The target was a nuclear transport factor 2 family protein from the Terrabacteria group, or possibly one domain of it. Its site comprised helical surfaces and an adjoining strand, where small hydrophobic side chains lay among charged ones. All structures and binding effects described here were computed and would need to be confirmed by experiment.

The target sequence was: MTAEEMRDCIRQAAQACREKDAIAFSRLFLPDAEVVLSNGACLVGRAEIARVTAAYFERCGEIAIAIHHIVVEGNSAVVEWSWQEGTLTENAIAIDFRSGAIAAWREYRR

The starting design, a 67-residue minibinder, was: NFLSPFFSSFEDYVEFLKNFLDKYADEFSDEELYNVMRRHAAEAESEEEREEYARLYAEAMREKAAQ

Modelled complex:
């Protein structure tokens, strides 16, 4: 993937979250992709990612996301974004890409 | 279950899971759905919970196959 394709994928991830579209979010991932959430939970595969994301979206308030930085190197990126659903959190997300989609997504929340 | 903070009870979560599978099972491969059910089996707090998850998975797979 080009750097701009990776940036576009990250913007699509943010938009899927704003729209609370767990299926659109999960489609950005490889079938064997892994997500590590800030609490240490590990999700494997698109269906698991969709299930957890859908459960969260069903229960959360309105989501606002501000992307501050996307740093791309090789087939990896680090995203810094603010997430607001009442409470504001600051997040860093380490992302690895493979075969045109997300292979790994590791969240770090402050 | 790491989703426990979002649900008031096991029964509340089962209702969510049933609706999710009813709505979205066709979006995923059988292997992807099997991985979801393995996660539930590993995280179940009792044999009764495990059996209920197995019933939901079996129902979803039957409905998917009927299409």
């Amino acid at each position: 993937m080009t750097a701009e394709e990776m940036r576009d994928c990250i913007r699509q991830a943010a938009q899927a979250c704003r729209e609370k579209d767990a299926i659109a979010f999960s489609r950005l991932f490889l079938p064997d992709a892994e997500v590590v959430l800030s609490n240490g939970a590990c999700l494997v595969g698109r269906a698991e990612i969709a299930r957890v994301t859908a459960a969260y979206f069903e229960r959360c308030g309105e989501i606002a996301i501000a992307i501050h930085h996307i740093v791309v190197e090789g087939n990896s990126a680090v995203v810094e974004w603010s997430w607001q659903e009442g409470t504001l959190t600051e997040n860093a997300i380490a992302i690895d890409f493979r075969s045109g989609a997300i292979a790994a997504w590791r969240e770090y929340r402050r | 279950n790491f989703l426990s903070p979002f649900f008031s009870s096991f029964e509340d979560y089962v209702e969510f899971l049933k609706n999710f599978l009813d709505k979205y099972a066709d979006e995923f491969s059988d292997e992807e759905l099997y991985n979801v059910m393995r996660r539930h089996a590993a995280e179940a707090e009792s044999e009764e919970e495990r059996e209920e998850y197995a019933r939901l998975y079996a129902e979803a797979m039957r409905e998917k196959a009927a299409q």

At the outset, binder F6, F7, F16 and F20 lay along the target helix running from R46 to R59. Binder Y24, E27 and F28 gathered around target I23, while the binder's third helix faced target A47, E48 and R51. Each step applied one or more swaps to the best design so far, termed the reference, and was compared with it.

The first step, N35->L with V36->D, was predicted to strengthen binding. Binder N35 had made no steady contact, whereas leucine rested against target V44. Aspartate kept the valine's contacts with target A47 and E48 and added a salt bridge to R51. The hydrophobic contact and the charge pair plausibly outweighed placing an acid near E48, though neither swap was tested alone. Both were carried forward.

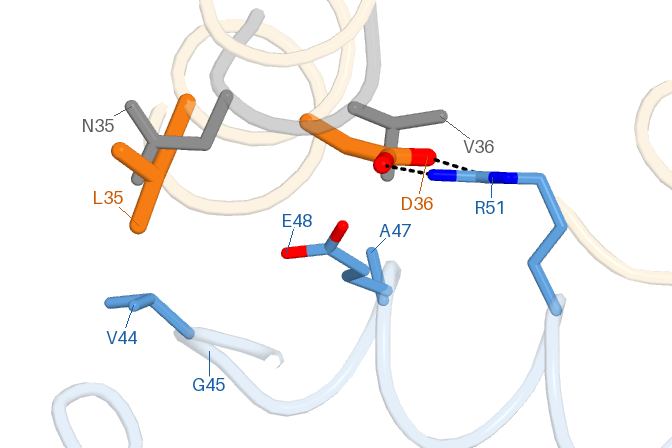
Binder V36->D and N35->L are shown near target V44, A47, E48 and R51, with old side chains gray, new ones orange and target residues blue. Only one of the repeated predictions is pictured each time, with dashes for its possible hydrogen bonds; the discussion ignores those that don't recur across predictions.

The next step combined F16->E, L35->V and E43->Y, and the computed outcome was a decline. Binder F16 had covered target R51, A54, A55 and E58. Glutamate gave up that packing for a salt bridge to R59 and sat close to the like-charged E58. The shorter valine no longer reached target V44, and binder position 43 made no steady contact in either form. Lost hydrophobic packing was the likeliest cause, and the reference stood.

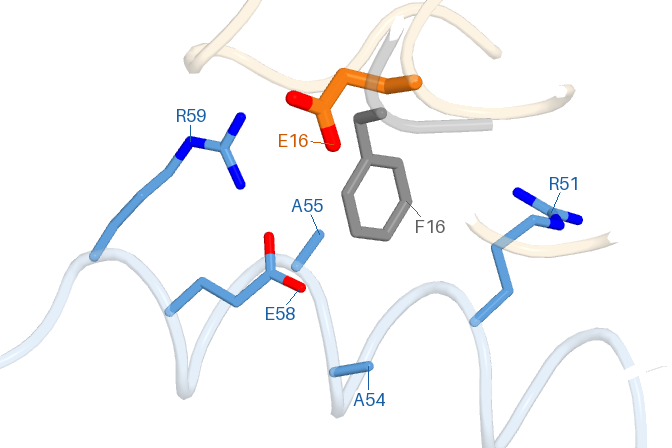
Binder F16->E is shown with target R51, A54, A55, E58 and R59.

Bearing R39->F, the binder was predicted to bind with about the same strength. Arginine had formed a hydrogen bond to the backbone of target C42 and a salt bridge to E48, and had touched V44. Phenylalanine instead lay against E48 and R51, so packing may have compensated for the lost polar bonds. The swap was not retained.

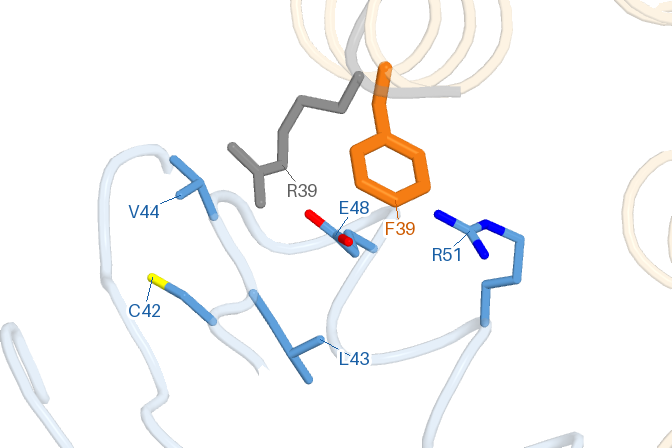
Binder R39->F is shown with target C42, V44, E48 and R51.

The variant with F6->W, Y13->A and F20->L was expected to bind far less tightly than the reference. Binder F6 had lain against target Y56 and R59, Y13 had hydrogen-bonded to R51, and F20 had covered A50, R51 and A54. The variant could not be placed reliably on the target. Enlarging one ring while removing two others may have spoiled the fit, but no single swap could be blamed.

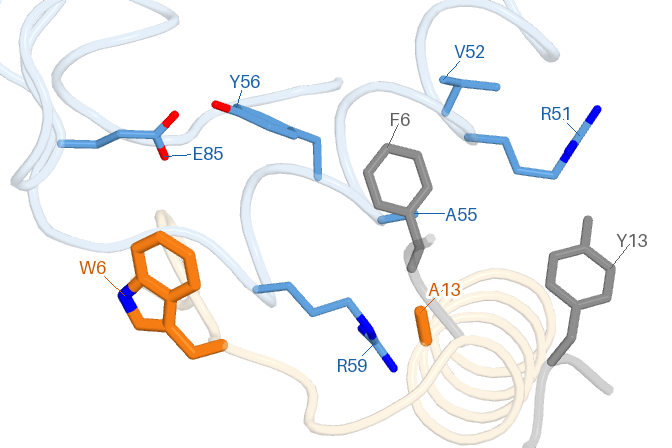
Binder F6->W and Y13->A are laid onto the reference pose beside target R51, Y56 and R59.

Together, F20->K and E32->A left the modelled binder far less adherent, with no dependable binding arrangement. Lysine put a positive charge where a ring had covered two target alanines beside the positive R51. Alanine removed the salt bridge from binder E32 to target R46. Either could have been damaging, and both were discarded.

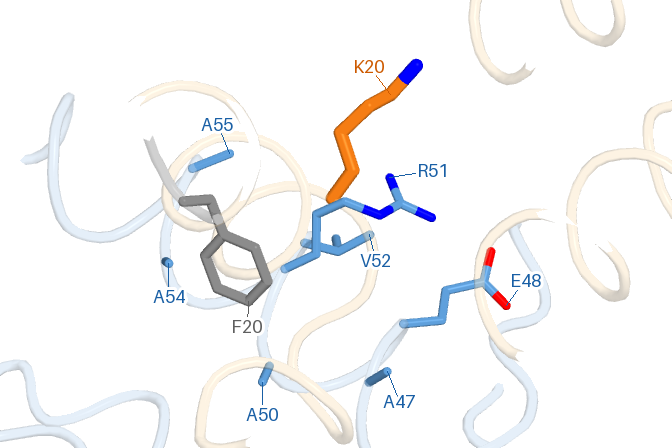
Binder F20->K is laid onto the reference pose beside target A50, R51 and A54.

The predicted effect of H40->T was to strengthen binding. Histidine had simply rested against target R51, whereas threonine formed a hydrogen bond with it, and binder D36 now packed against the same arginine. A compact hydroxyl-bearing side chain seemed to suit R51 better than the bulkier ring. This variant became the reference.

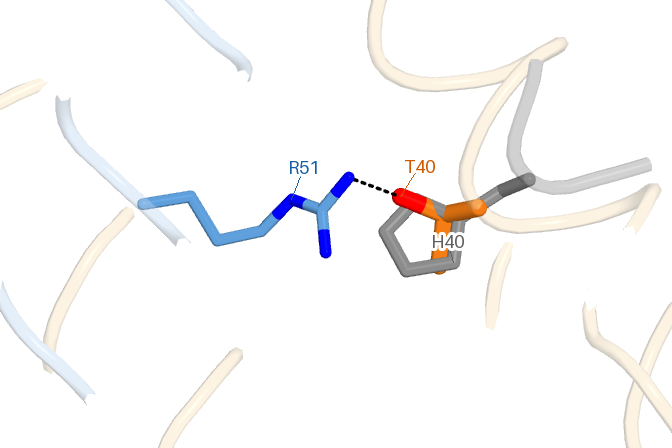
Binder H40->T is shown with target R51.

The following step introduced E27->G alone, and the computed result was a steep decline. Binder E27 had packed against target I23 and paired with R27. Glycine could do neither, and no trustworthy pose emerged. Because glycine also tends to destabilize helices, the loss may have reflected the binder's shape as well as its missing contacts. Glutamate was kept.

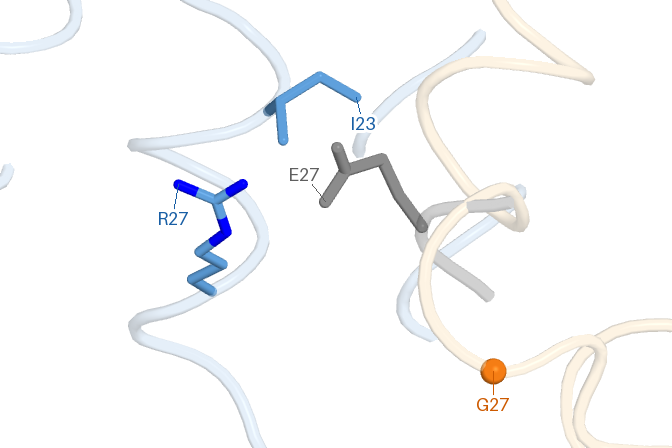
Binder E27->G is laid onto the reference pose beside target I23 and R27.

Carrying F6->V, F16->W and D36->R, the binder was predicted to bind much less strongly, and its position on the target was uncertain. The swaps shrank the side chain facing target Y56 and R59, enlarged the one over A54 and A55, and reversed the charge paired with R51. Repulsion between the arginines was one plausible cause among several. None was adopted.

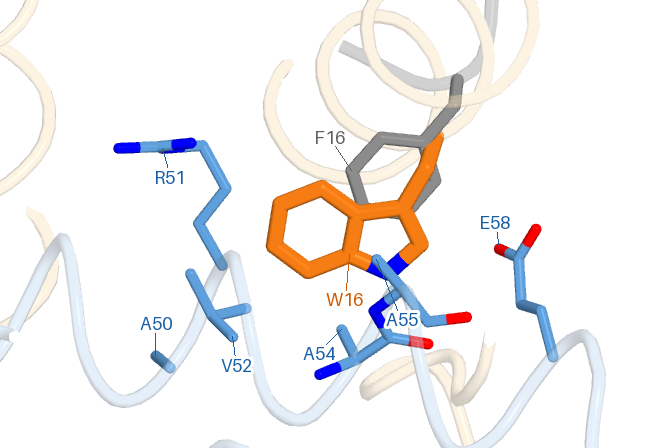
Binder F16->W is laid onto the reference pose beside target R51, A54, A55 and E58.

The N19->P, T40->N and A41->L variant was expected to hold the target far less tightly, and it yielded no reliable pose. Of the three binder residues, only T40 had made a steady contact, its hydrogen bond to target R51. Asparagine may have missed that bond, while proline could have disrupted the second helix, which carried F16 and F20. The reference was unchanged.

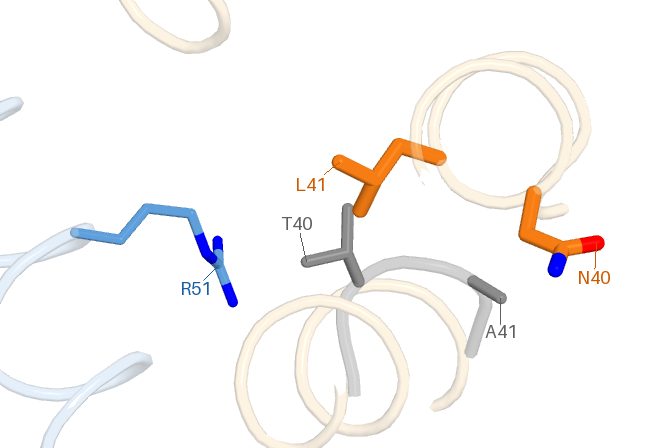
Binder T40->N and A41->L are laid onto the reference pose near target R51.

The swaps Y24->L, D36->L and E43->W made the modelled binder hold the target much more weakly. Binder L24 still met target I23, and W43 only grazed E48. L36 preserved the packing against target A47, E48 and R51 but could not form the salt bridge, and binder F6 lost its packing on R59. The result was consistent with a need for the acid at position 36, without isolating it, and the variant was set aside.

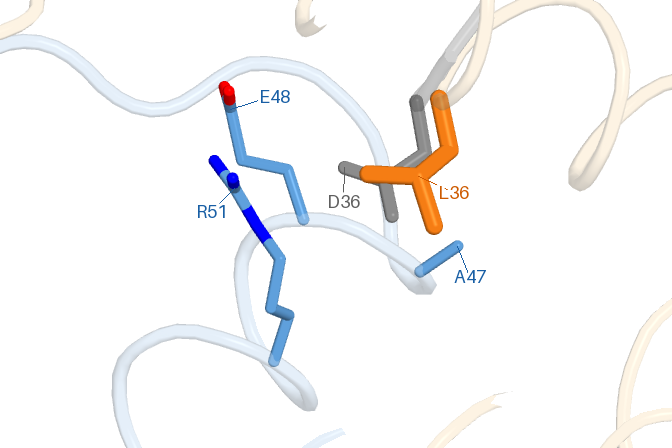
Binder D36->L is shown with target A47, E48 and R51.

The swap F2->V was predicted to leave binding essentially as it was. By this stage binder F2 only brushed target L37 and V52. Valine settled against target A41 and V52 with no evident benefit, suggesting that this edge of the interface mattered little. The reference kept its phenylalanine.

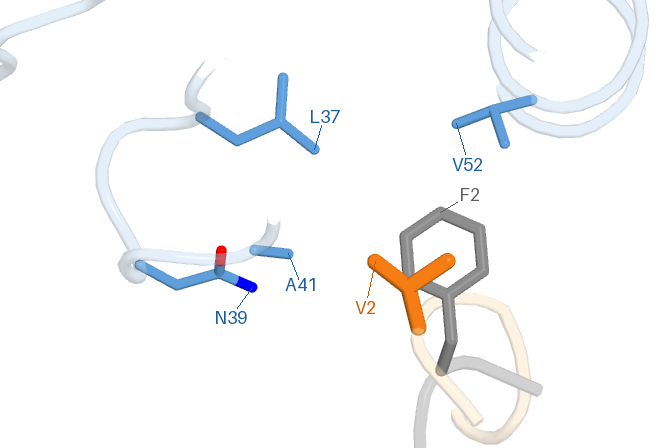
Binder F2->V is shown with target L37, A41 and V52.

Another step brought F6->D, F7->R and E32->S, and the computed outcome was a large decline, without a credible pose. Two binder rings that had covered target A55, Y56 and R59 became charged, and the salt bridge to R46 was removed. Aspartate might in principle have paired with R59, but charged residues were probably poor substitutes for aromatic packing here. All three were dropped.

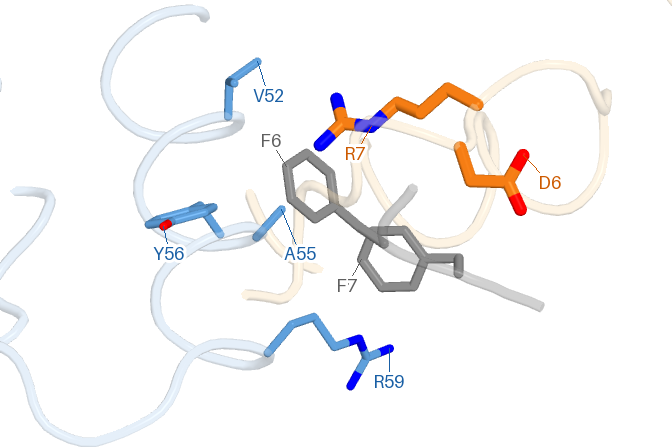
Binder F7->R and F6->D are laid onto the reference pose beside target A55, Y56 and R59.

With F16->L, Y24->W and E27->K, the binder was predicted to bind far less strongly. Leucine made none of the phenylalanine's steady contacts, although tryptophan still reached target I23. Lysine replaced the salt bridge to target R27 with a backbone hydrogen bond and brought a like charge to that arginine. The binder shifted, and its F6 and F7 lost packing on target R59, so the disturbance spread beyond the swapped positions. The reference remained.

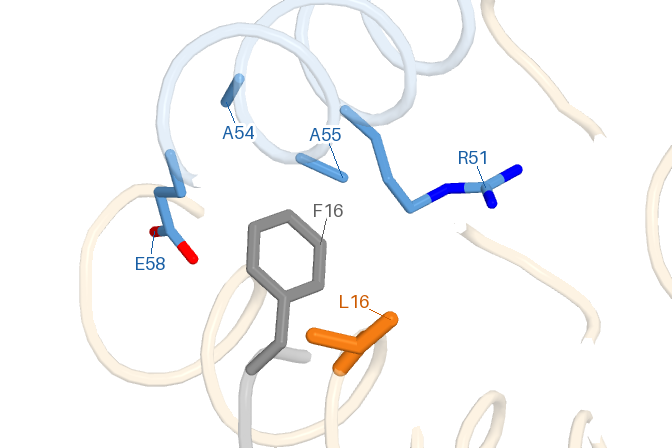
Binder F16->L is shown with target R51, A54, A55 and E58.

The variant combining F2->V, P5->Q and E49->Q was expected to bind more tightly than the reference. Binder V2 lightly touched target R51, V52 and A55, Q5 barely reached target N39, and Q49 made no steady contact, so the direct contacts explained little. Elsewhere, binder F6 gained packing on target A55, while D36 formed a hydrogen bond to the backbone of E48 and no longer sat close to its charge. As F2->V alone had been neutral, the gain probably involved one or both glutamines, perhaps through a small repositioning. All three swaps were carried forward.

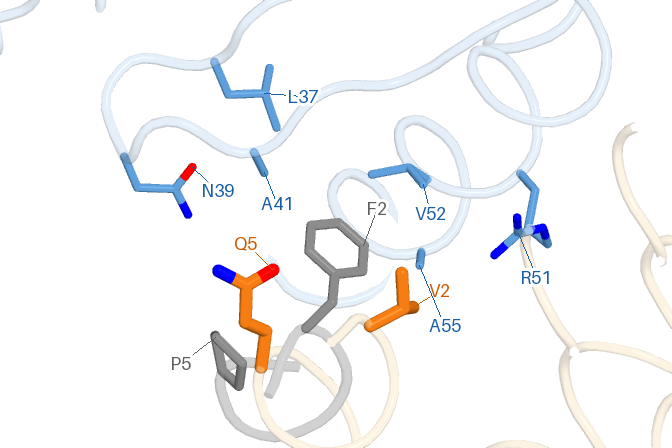
Binder F2->V and P5->Q are shown with target N39, R51, V52 and A55.

In the model, R39->K made the binder neither noticeably more nor less adherent. Lysine kept the hydrogen bond to the backbone of target C42 and the salt bridge to E48, losing only the contact with V44. Like the earlier phenylalanine, it indicated a tolerant position. Arginine was retained.

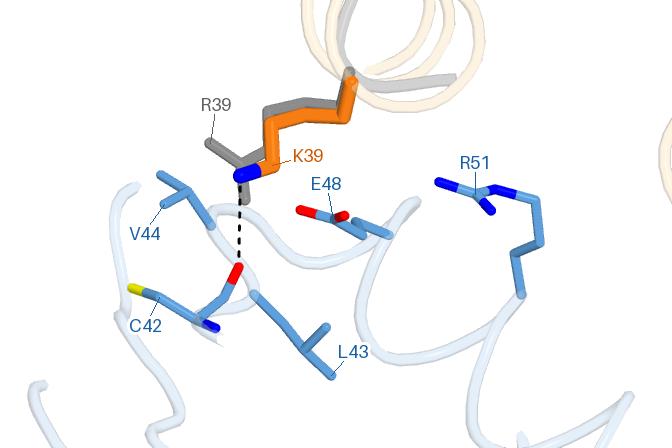
Binder R39->K is shown with target C42, V44 and E48.

The predicted effect of V2->A, E27->L and F28->E was to weaken binding greatly, and no convincing pose was found. Binder V2 had been marginal, but E27 had paired with target R27, and F28 had spanned I23, R46, A47 and A50. Losing that salt bridge while placing an acid on a largely nonpolar patch offered a likely explanation. The swaps were not kept.

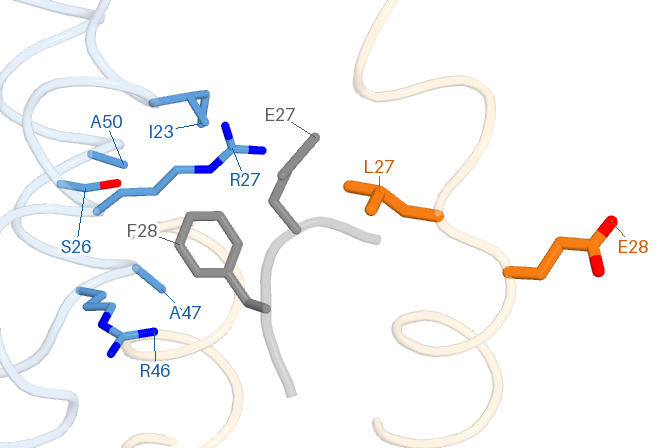
Binder F28->E and E27->L are laid onto the reference pose beside target I23, R27, R46, A47 and A50.

The best design overall therefore carried F2->V, P5->Q, N35->L, V36->D, H40->T and E49->Q. It was predicted to bind far better than the starting design, and its interface was modelled with confidence.

Its sequence was: NVLSQFFSSFEDYVEFLKNFLDKYADEFSDEELYLDMRRTAAEAESEEQREEYARLYAEAMREKAAQ

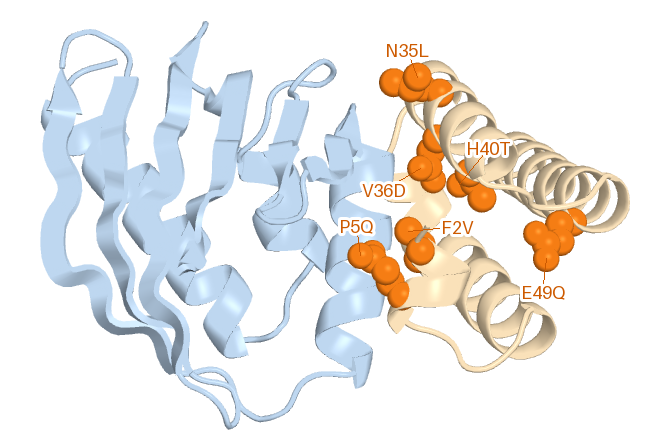
The final complex is shown with the target in pale blue, the binder in pale orange and the side chains that differ from the start as orange spheres.

Taken together, the predictions favored phenylalanines at binder positions 6, 7, 16, 20 and 28, covering the target's alanine-rich helix and neighbouring I23, with leucine at 35 reaching target V44. Around this core they favored polar partners for the target's arginines. Binder E27 paired with R27 and E32 with R46, while D36, T40, Y13 and Y57 converged on R51. Binder positions 2 and 39 tolerated the single swaps tried. The predictions disfavored variants that shrank, enlarged or charged the central rings, removed or reversed the acids facing arginines, or put glycine or proline in the second helix. Most of these warnings rested on combined swaps, and only E27->G and H40->T tied a clear change in predicted binding to a single position.